# Minibinder mutations against a Peribacillus MFS transporter

The starting design was a 68-residue minibinder, modelled with two helices lying against a largely hydrophobic face of an MFS transporter from Peribacillus.

Target sequence: MKNKNYHYLIHSQNLAMLGMNMAFPFYLLFIKGVGTSYTQFGLAYGLFTVSSALFYLPLGKWQDRYPKHYFLMGHSFGMAFAFLWIPSISELWQVYLFQILFGCLGAVQKNSEKALLAEYTDTSKRGTMLGNYHFWTTIFSGLAIMGSGFLIDFFTIDYLFYISSAFLFGSGLFLWRIEVNENN

Starting binder: DKIKKLIQKIITQIATIFQYGEELEEIRKNPPTEENEKREKRTEFLLIVAIVKLVITLQELAEEIEDN

Predicted structure:
């Protein structure tokens, strides 16, 4: 029950961290390449962060009323779909629009992750369970970042975004299983 | 024992991934004939499959460690 959902959460977030971090180093270079100045790069990254901050407040109210794993599914599938469109970005305004989208999705992931971890961990062993969760999701992040350099030697940047999208889609499928197990 | 077996499998899978990378480098040094392009695409596919297998084994290790 809680242990089963805890495992599904770990598996889903391992894939999500893998997908997001495999393409992330090249996404930053992509943002720099579309703009012509460091000011434009800073504004793009700032829009990401500010959008997250502004979105947290209404998000918190919405998550009090609805199952939180649906929000995390929305992040995984939303990012998967968005990553398919990144290779088509050619204008700065498209970068800014995607930065706002990613900021909002990032807020969803962070709030949902925290809330679900609190729900799926035992109070008596919460520290150990959180340590295990962060160990694995961080290992997948690190492997993704290191592996991305290896992969770009053999594949195009566009292809990395497509592979990342596939892993993010898989993350959403694991979260789908949480709902099935919870409702049975 | 099962954890040790999974760790050994991961090490082997990483070695296989690097081996396919080396094979791709060798294939790409050759002229772009129809046969060499076919070998390149096959090796690229096997590399992706090897990566997916590594991810699956890592997920199995994560589950096994939590259960023990």
């Amino acid at each position: 029950m809680k242990n089963k959902n805890y495992h599904y959460l770990i598996h889903s977030q391992n894939l999500a961290m893998l997908g997001m971090n495999m393409a992330f180093p090249f996404y930053l270079l992509f943002i720099k390449g579309v703009g012509t100045s460091y000011t434009q790069f800073g504004l793009a990254y700032g829009l990401f962060t500010v959008s997250s901050a502004l979105f947290y407040l209404p998000l918190g109210k919405w998550q009090d009323r609805y199952p939180k794993h649906y929000f995390l599914m929305g992040h995984s599938f939303g990012m998967a779909f968005a990553f398919l469109w990144i290779p088509s970005i050619s204008e700065l305004w498209q970068v800014y629009l995607f930065q706002i989208l990613f900021g909002c999705l990032g807020a969803v992931q962070k709030n949902s992750e925290k809330a679900l971890l609190a729900e799926y961990t035992d109070t008596s062993k919460r520290g150990t369970m959180l340590g295990n969760y962060h160990f694995w999701t961080t290992i997948f992040s690190g492997l993704a970042i290191m592996g991305s350099g290896f992969l770009i030697d053999f594949f195009t940047i566009d292809y990395l975004f497509y592979i990342s999208s596939a892993f993010l889609f898989g993350s959403g499928l694991f979260l789908w299983r949480i709902e099935v197990n919870e409702n049975n | 024992d099962k954890i040790k077996k999974l760790i050994q499998k991961i090490i082997t899978q990483i070695a296989t991934i690097f081996q396919y990378g080396e094979e791709l480098e060798e294939i790409r040094k050759n002229p772009p004939t129809e046969e060499n392009e076919k070998r390149e695409k096959r090796t690229e596919f096997l590399l992706i499959v090897a990566i997916v297998k590594l991810v699956i084994t890592l997920q199995e290790l994560a589950e096994e460690i939590e259960d023990n």

Binder helix 1 rested on target F150 and F154. Helix 2 ran from target F155 and Y159, across L18 and F140, to W136 and a more polar patch formed by H7, H11, N14 and N132. All structures and outcomes here were computed rather than measured, by comparing predicted interfaces. Each mutant was made from the best design so far, called the parent sequence.

Mutant 1. R28Q/E44Q removed two charges. Binder R28 had packed on target F154 and hydrogen-bonded to its backbone, while binder E44 lay against target F155. In the model, the pair appeared to leave the binder better at binding the target, and it became the parent sequence. Q28 only grazed target D153 and F154, but Q44 took over the backbone hydrogen bond and kept the F155 contact. A neutral amide can donate to a backbone carbonyl, as glutamate normally cannot, which may explain the gain.

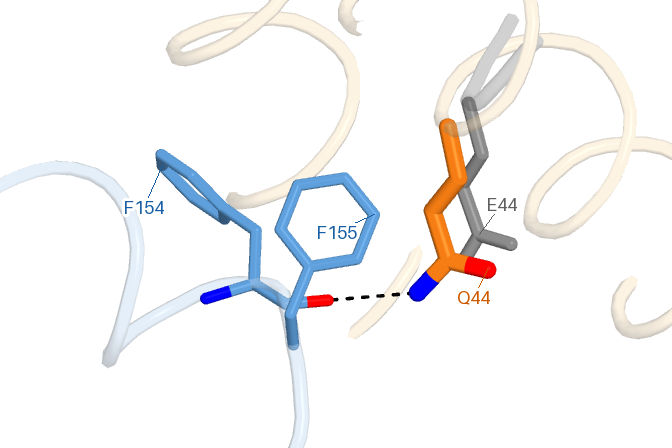
E44Q beside target F154 and F155, with the old side chain in gray, the new one in orange and target residues in blue. Each close-up shows one of several predicted models, with close polar atoms joined by dashes; some don't hold up in repeat predictions, and the text doesn't count them.

Mutant 2. E25R/A62M changed a residue in each helix: E25 had packed on target F154, and A62 on target W136. Once both were introduced, the binder became a tighter binder in the prediction, and they were carried forward. R25 stayed on F154, while M62 reached target I10 and H11 as well as W136. Binder E63 and I65 also gained packing, on H11 and W136 respectively. Methionine probably filled space that alanine had left empty, though arginine may have contributed, since later models paired it with target D153.

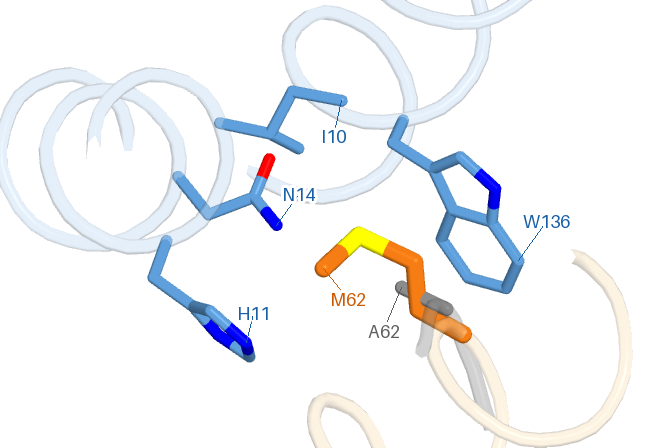
A62M with target I10, H11, N14 and W136.

Mutant 3. V55I/E63K altered V55, which sat on target L18 and F167, and E63, which packed against and hydrogen-bonded to target H7 and H11. With these mutations, what we saw was looser predicted binding, so the parent sequence stayed. I55 added a contact with target F140, but K63 found no stable partner. Losing the carboxylate's bonds to the histidines was the likelier cause.

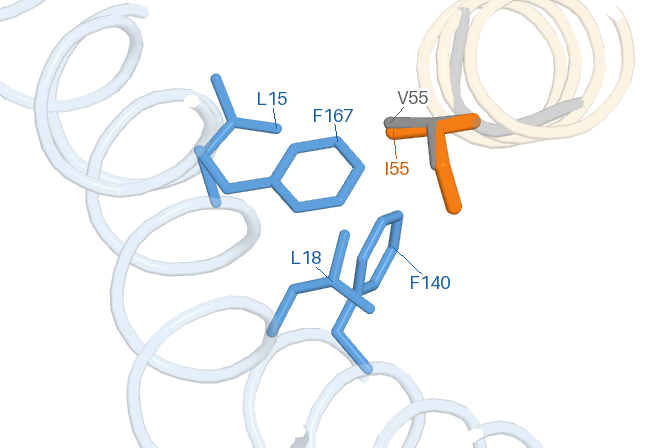
V55I with target L15, L18, F140 and F167.

Mutant 4. I17V/L24V shortened two helix 1 side chains that had rested on target F150 and F154, respectively. This variant seemed, by prediction, to bind less strongly than the parent sequence and was dropped. Both valines kept their partners, but binder L47 shifted from F150 to F154, and binder L61 lost target W136. Smaller side chains may have seated the helices less snugly.

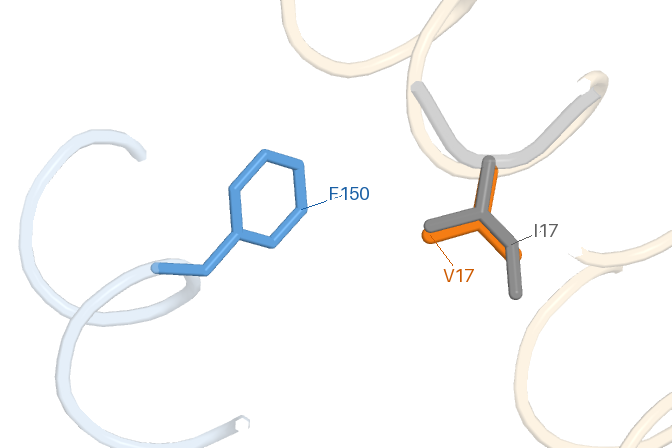
I17V next to target F150.

Mutant 5. R25G/L47I replaced R25, which lay on target F154, and L47, which touched target F150 and F155. The pair left the binder's modelled hold looser than that of the parent sequence and was not kept. G25 hardly reached F154, I47 retained only F155, and binder I48 lost target Y159. Binder Q28 gained a hydrogen bond to the F154 backbone, but thinner packing, and perhaps glycine's poor helix propensity, apparently outweighed it.

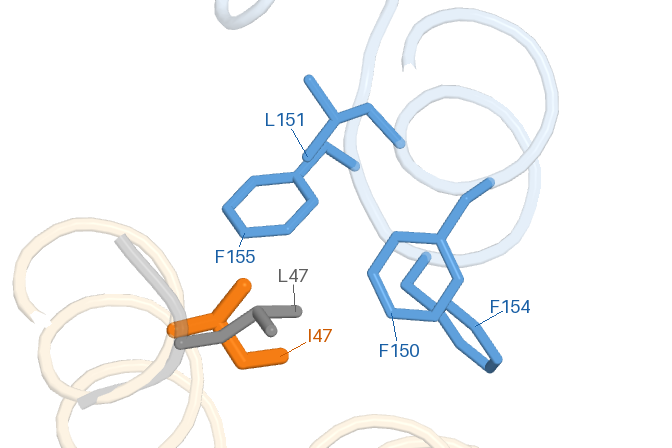
L47I with target F150, L151, F154 and F155.

Mutant 6. I65H/E66I lay near the end of helix 2. I65 had packed on target W136, while E66 touched target H7 and hydrogen-bonded to N132. In the model, these mutations appeared to leave the binder better at binding the target, and both joined the parent sequence. H65 kept the W136 packing and added a hydrogen bond to it. I66 gave up the bond to N132 but packed on target H7, I10 and N132. Either the new bond or the nonpolar cover for I10 could have been responsible.

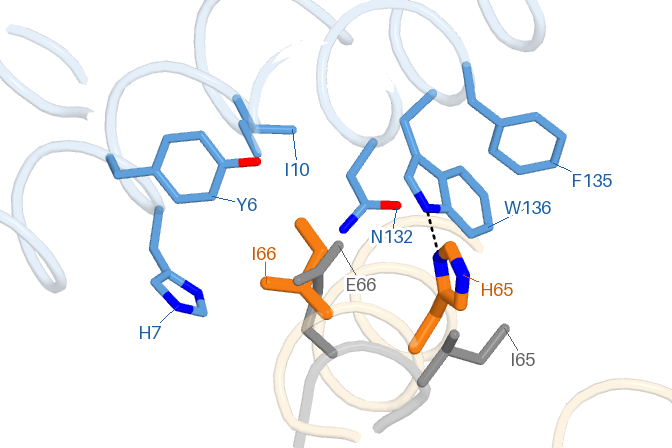
I65H and E66I with target Y6, H7, I10, N132, F135 and W136.

Mutant 7. T33S/I48L combined a loop residue that had no lasting target contact with I48, which packed on target F155, Y159 and I163. Once they were introduced, the binder was predicted to be neither tighter nor weaker, and the parent sequence was retained. S33 stayed off the interface, and L48 touched the same residues as isoleucine, suggesting that either isomer fitted.

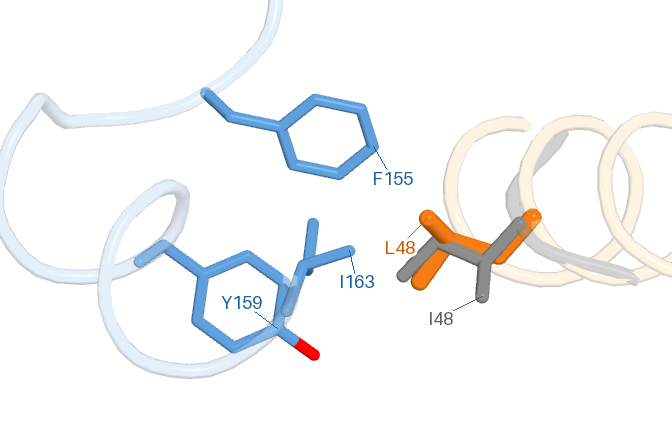
I48L with target F155, Y159 and I163.

Mutant 8. K5E/R42E reversed two charges at binder positions with no consistent target contact. What we saw was steady predicted binding, and the mutations were not kept. Neither glutamate engaged the target, which probably explained the indifference.

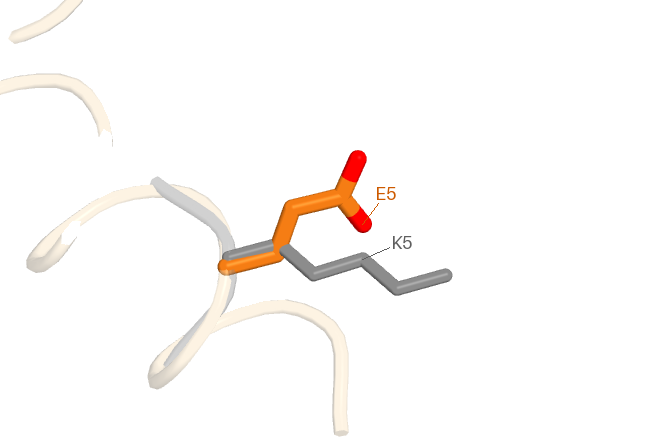
K5E, with no target residue close enough to be drawn.

Mutant 9. F18L/I48L put leucine in place of binder F18, which lay on target F150, and of I48, on target F155, Y159 and I163. The variant seemed to bind about as strongly as the parent sequence in the model and was set aside. Binder L18 still packed on F150, while L48 lost Y159. Neither the aromatic ring at 18 nor the Y159 contact looked essential.

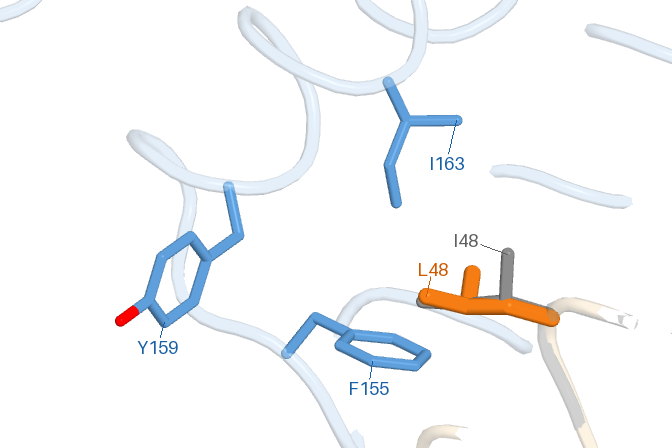
I48L, made alongside F18L, with target F155, Y159 and I163.

Mutant 10. Q44E/D67P changed Q44, which bonded to the target F154 backbone and packed on F155, and D67, which only brushed target H7. The pair left the predicted hold looser, so the parent sequence stood. E44 kept F155 but lost the hydrogen bond, and binder I48 lost target I163. P67 packed on target T128 and N132, and new hydrogen bonds linked binder H65 to N132 and the binder N68 backbone to target K125. As in mutant 1, glutamine looked preferable at 44, although proline could also have disturbed the helix end.

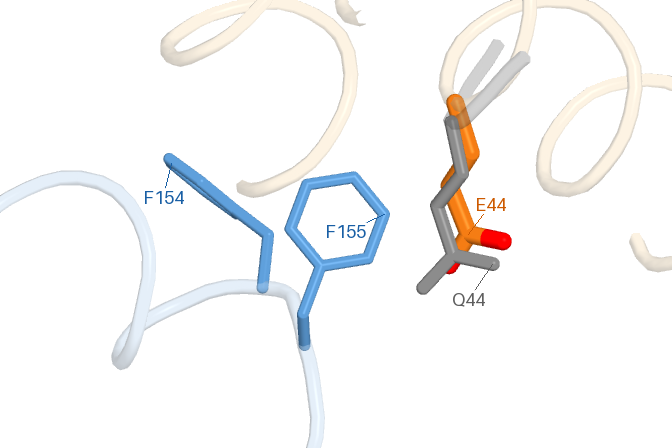
Q44E with target F154 and F155.

Mutant 11. G21Y/M62V replaced G21, which scarcely reached target F150 and F154, and M62, which packed on target I10, H11 and W136. In the model, this appeared to leave the binder worse at binding the target, and it was discarded. Y21 packed on both phenylalanines, binder Q28 gained F154, and V62 kept methionine's partners and added target F140. However, binder I17 lost F150, R25 lost its salt bridge to target D153, and I48 lost target I163. The bulky tyrosine may have displaced its neighbours, though valine's part could not be separated.

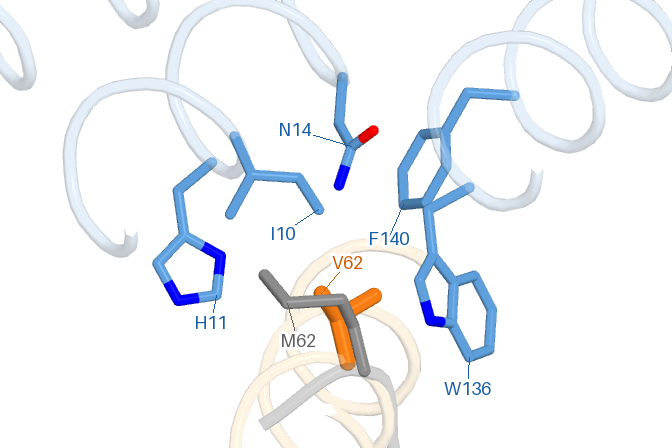
M62V with target I10, H11, N14, W136 and F140.

Mutant 12. L61W/M62E changed neighbouring residues that both rested on target W136, with M62 also covering target I10 and H11. Once these were introduced, the binder became a far weaker binder in the prediction, and neither was kept. W61 stayed on W136, and E62 packed on I10 and W136 while hydrogen-bonding to target H7 and H11. Meanwhile, binder Q59 lost a hydrogen bond to H11, E63 lost its bond to H7, and V55 came off target L18. E62 probably competed for the histidines and placed a charge against nonpolar surface, and tryptophan may have added crowding.

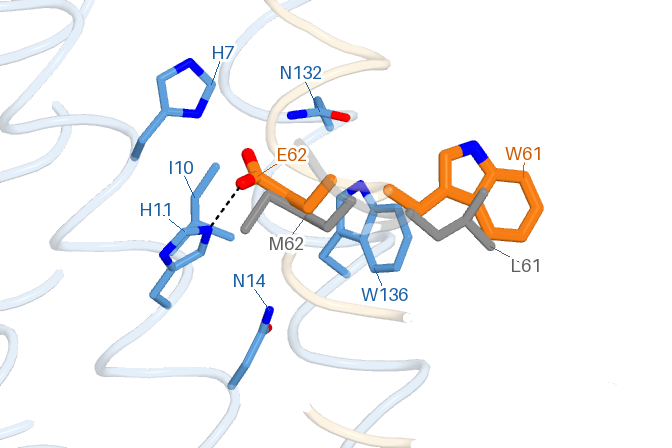
L61W and M62E with target H7, I10, H11, N14, N132 and W136.

Mutant 13. K4A/F18L altered binder K4, which had no regular target partner, and F18, which lay on target F150. We saw unchanged predicted binding, and the parent sequence remained. A4 stayed clear of the target and binder L18 packed on F150, again suggesting that leucine could stand in for the ring.

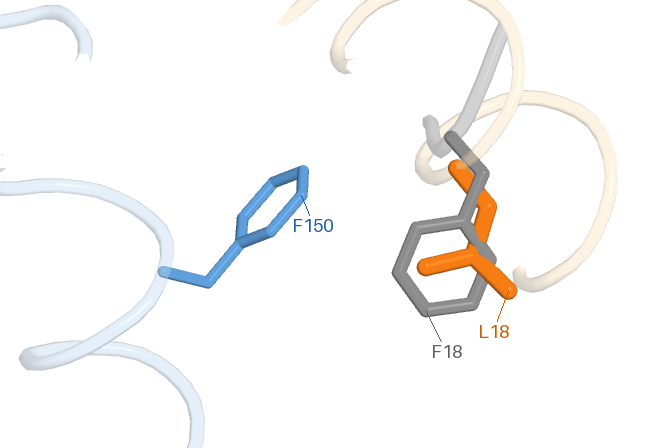
F18L next to target F150.

Mutant 14. I48L/L54F changed I48, on target F155, Y159 and I163, and L54, which made no persistent contact. The variant seemed, as modelled, to bind about as strongly as the parent sequence and was not adopted. F54 reached target L143, while L48 lost Y159. The new contact was presumably worth little, since other I48L mutants fared the same without it.

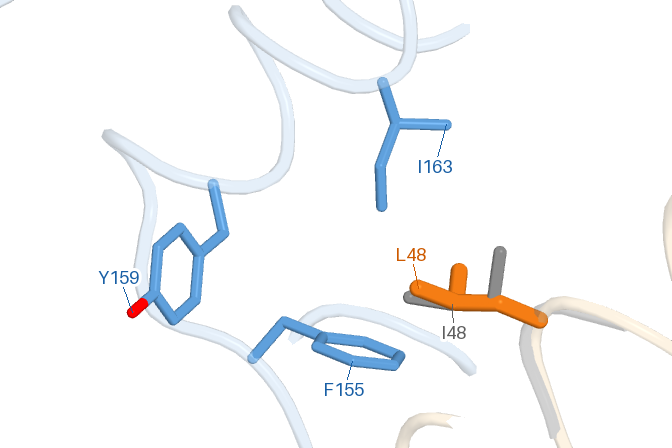
I48L, made alongside L54F, with target F155, Y159 and I163.

Mutant 15. I48L/I51V paired the same mutation at 48 with a shortening of I51, which had packed on target L151. It left the computed hold as it was, and the parent sequence stayed. L48 kept target F155, Y159 and I163, whereas V51 only skimmed target L151 and F167. Binder L47 gained target F154, which may have offset the loss.

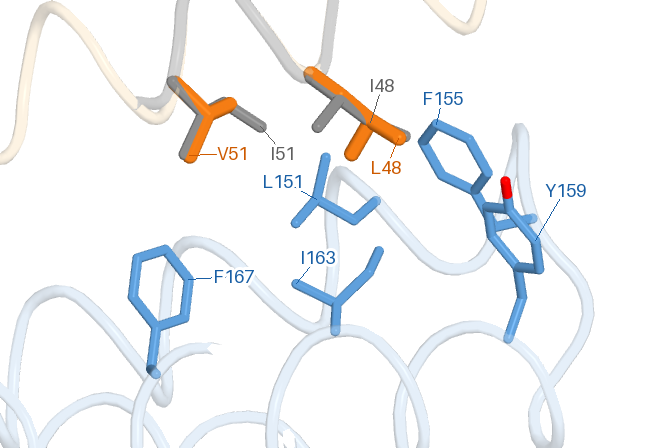
I48L and I51V with target L151, F155, Y159, I163 and F167.

Mutant 16. F18N/I48L put a small polar residue where binder F18 had met target F150, and again swapped I48 at target F155, Y159 and I163. In the model, the binder appeared no better or worse at binding the target, and the mutations were not retained. N18 made only glancing contact with F150, and L48 lost Y159. Position 18 apparently contributed little, perhaps because binder I17 and L47 also covered F150.

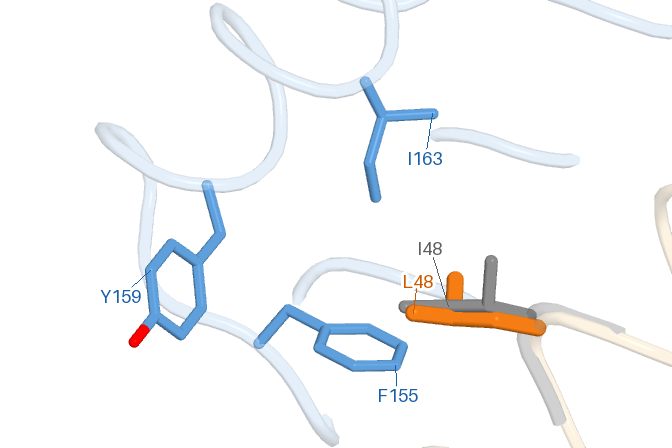
I48L, made alongside F18N, with target F155, Y159 and I163.

The best design was mutant 6, which carried E25R/R28Q/E44Q/A62M/I65H/E66I. It was predicted to bind far better than the starting design, with a confidently modelled interface.

Final binder: DKIKKLIQKIITQIATIFQYGEELREIQKNPPTEENEKREKRTQFLLIVAIVKLVITLQELMEEHIDN

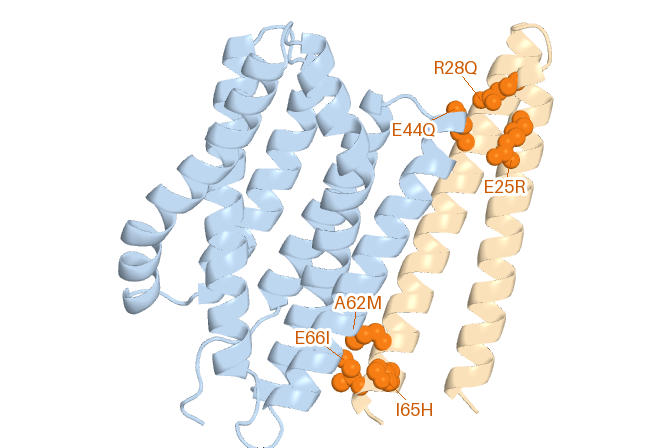
The final complex, with the target in pale blue, the binder in pale orange and side chains that differ from the start as orange spheres.

Because mutations came in pairs, preferences at single positions remained inferences. Around target F150, F154 and F155, the predictions favored full-sized aliphatic residues at binder 17, 24 and 47, arginine at 25 near target D153, and glutamine at 44 to bond with the F154 backbone. Along the middle of helix 2, nonpolar residues at 48, 51, 55 and 58 covered the target's hydrophobic face. Near target H7, I10, H11 and W136, the favored arrangement was L61, M62 and I66 for packing, with Q59, E63 and H65 supplying hydrogen bonds.

Binder positions 4, 5, 18, 33, 42 and 54 tolerated the changes tried, as did 48 with leucine and 51 with valine. The predictions argued against trimming 17 and 24 together, and against the pairs that put glycine at 25, tyrosine at 21, glutamate at 44 or lysine at 63. Above all, they disfavored tryptophan at 61 combined with glutamate at 62, where new contacts came at the cost of established ones.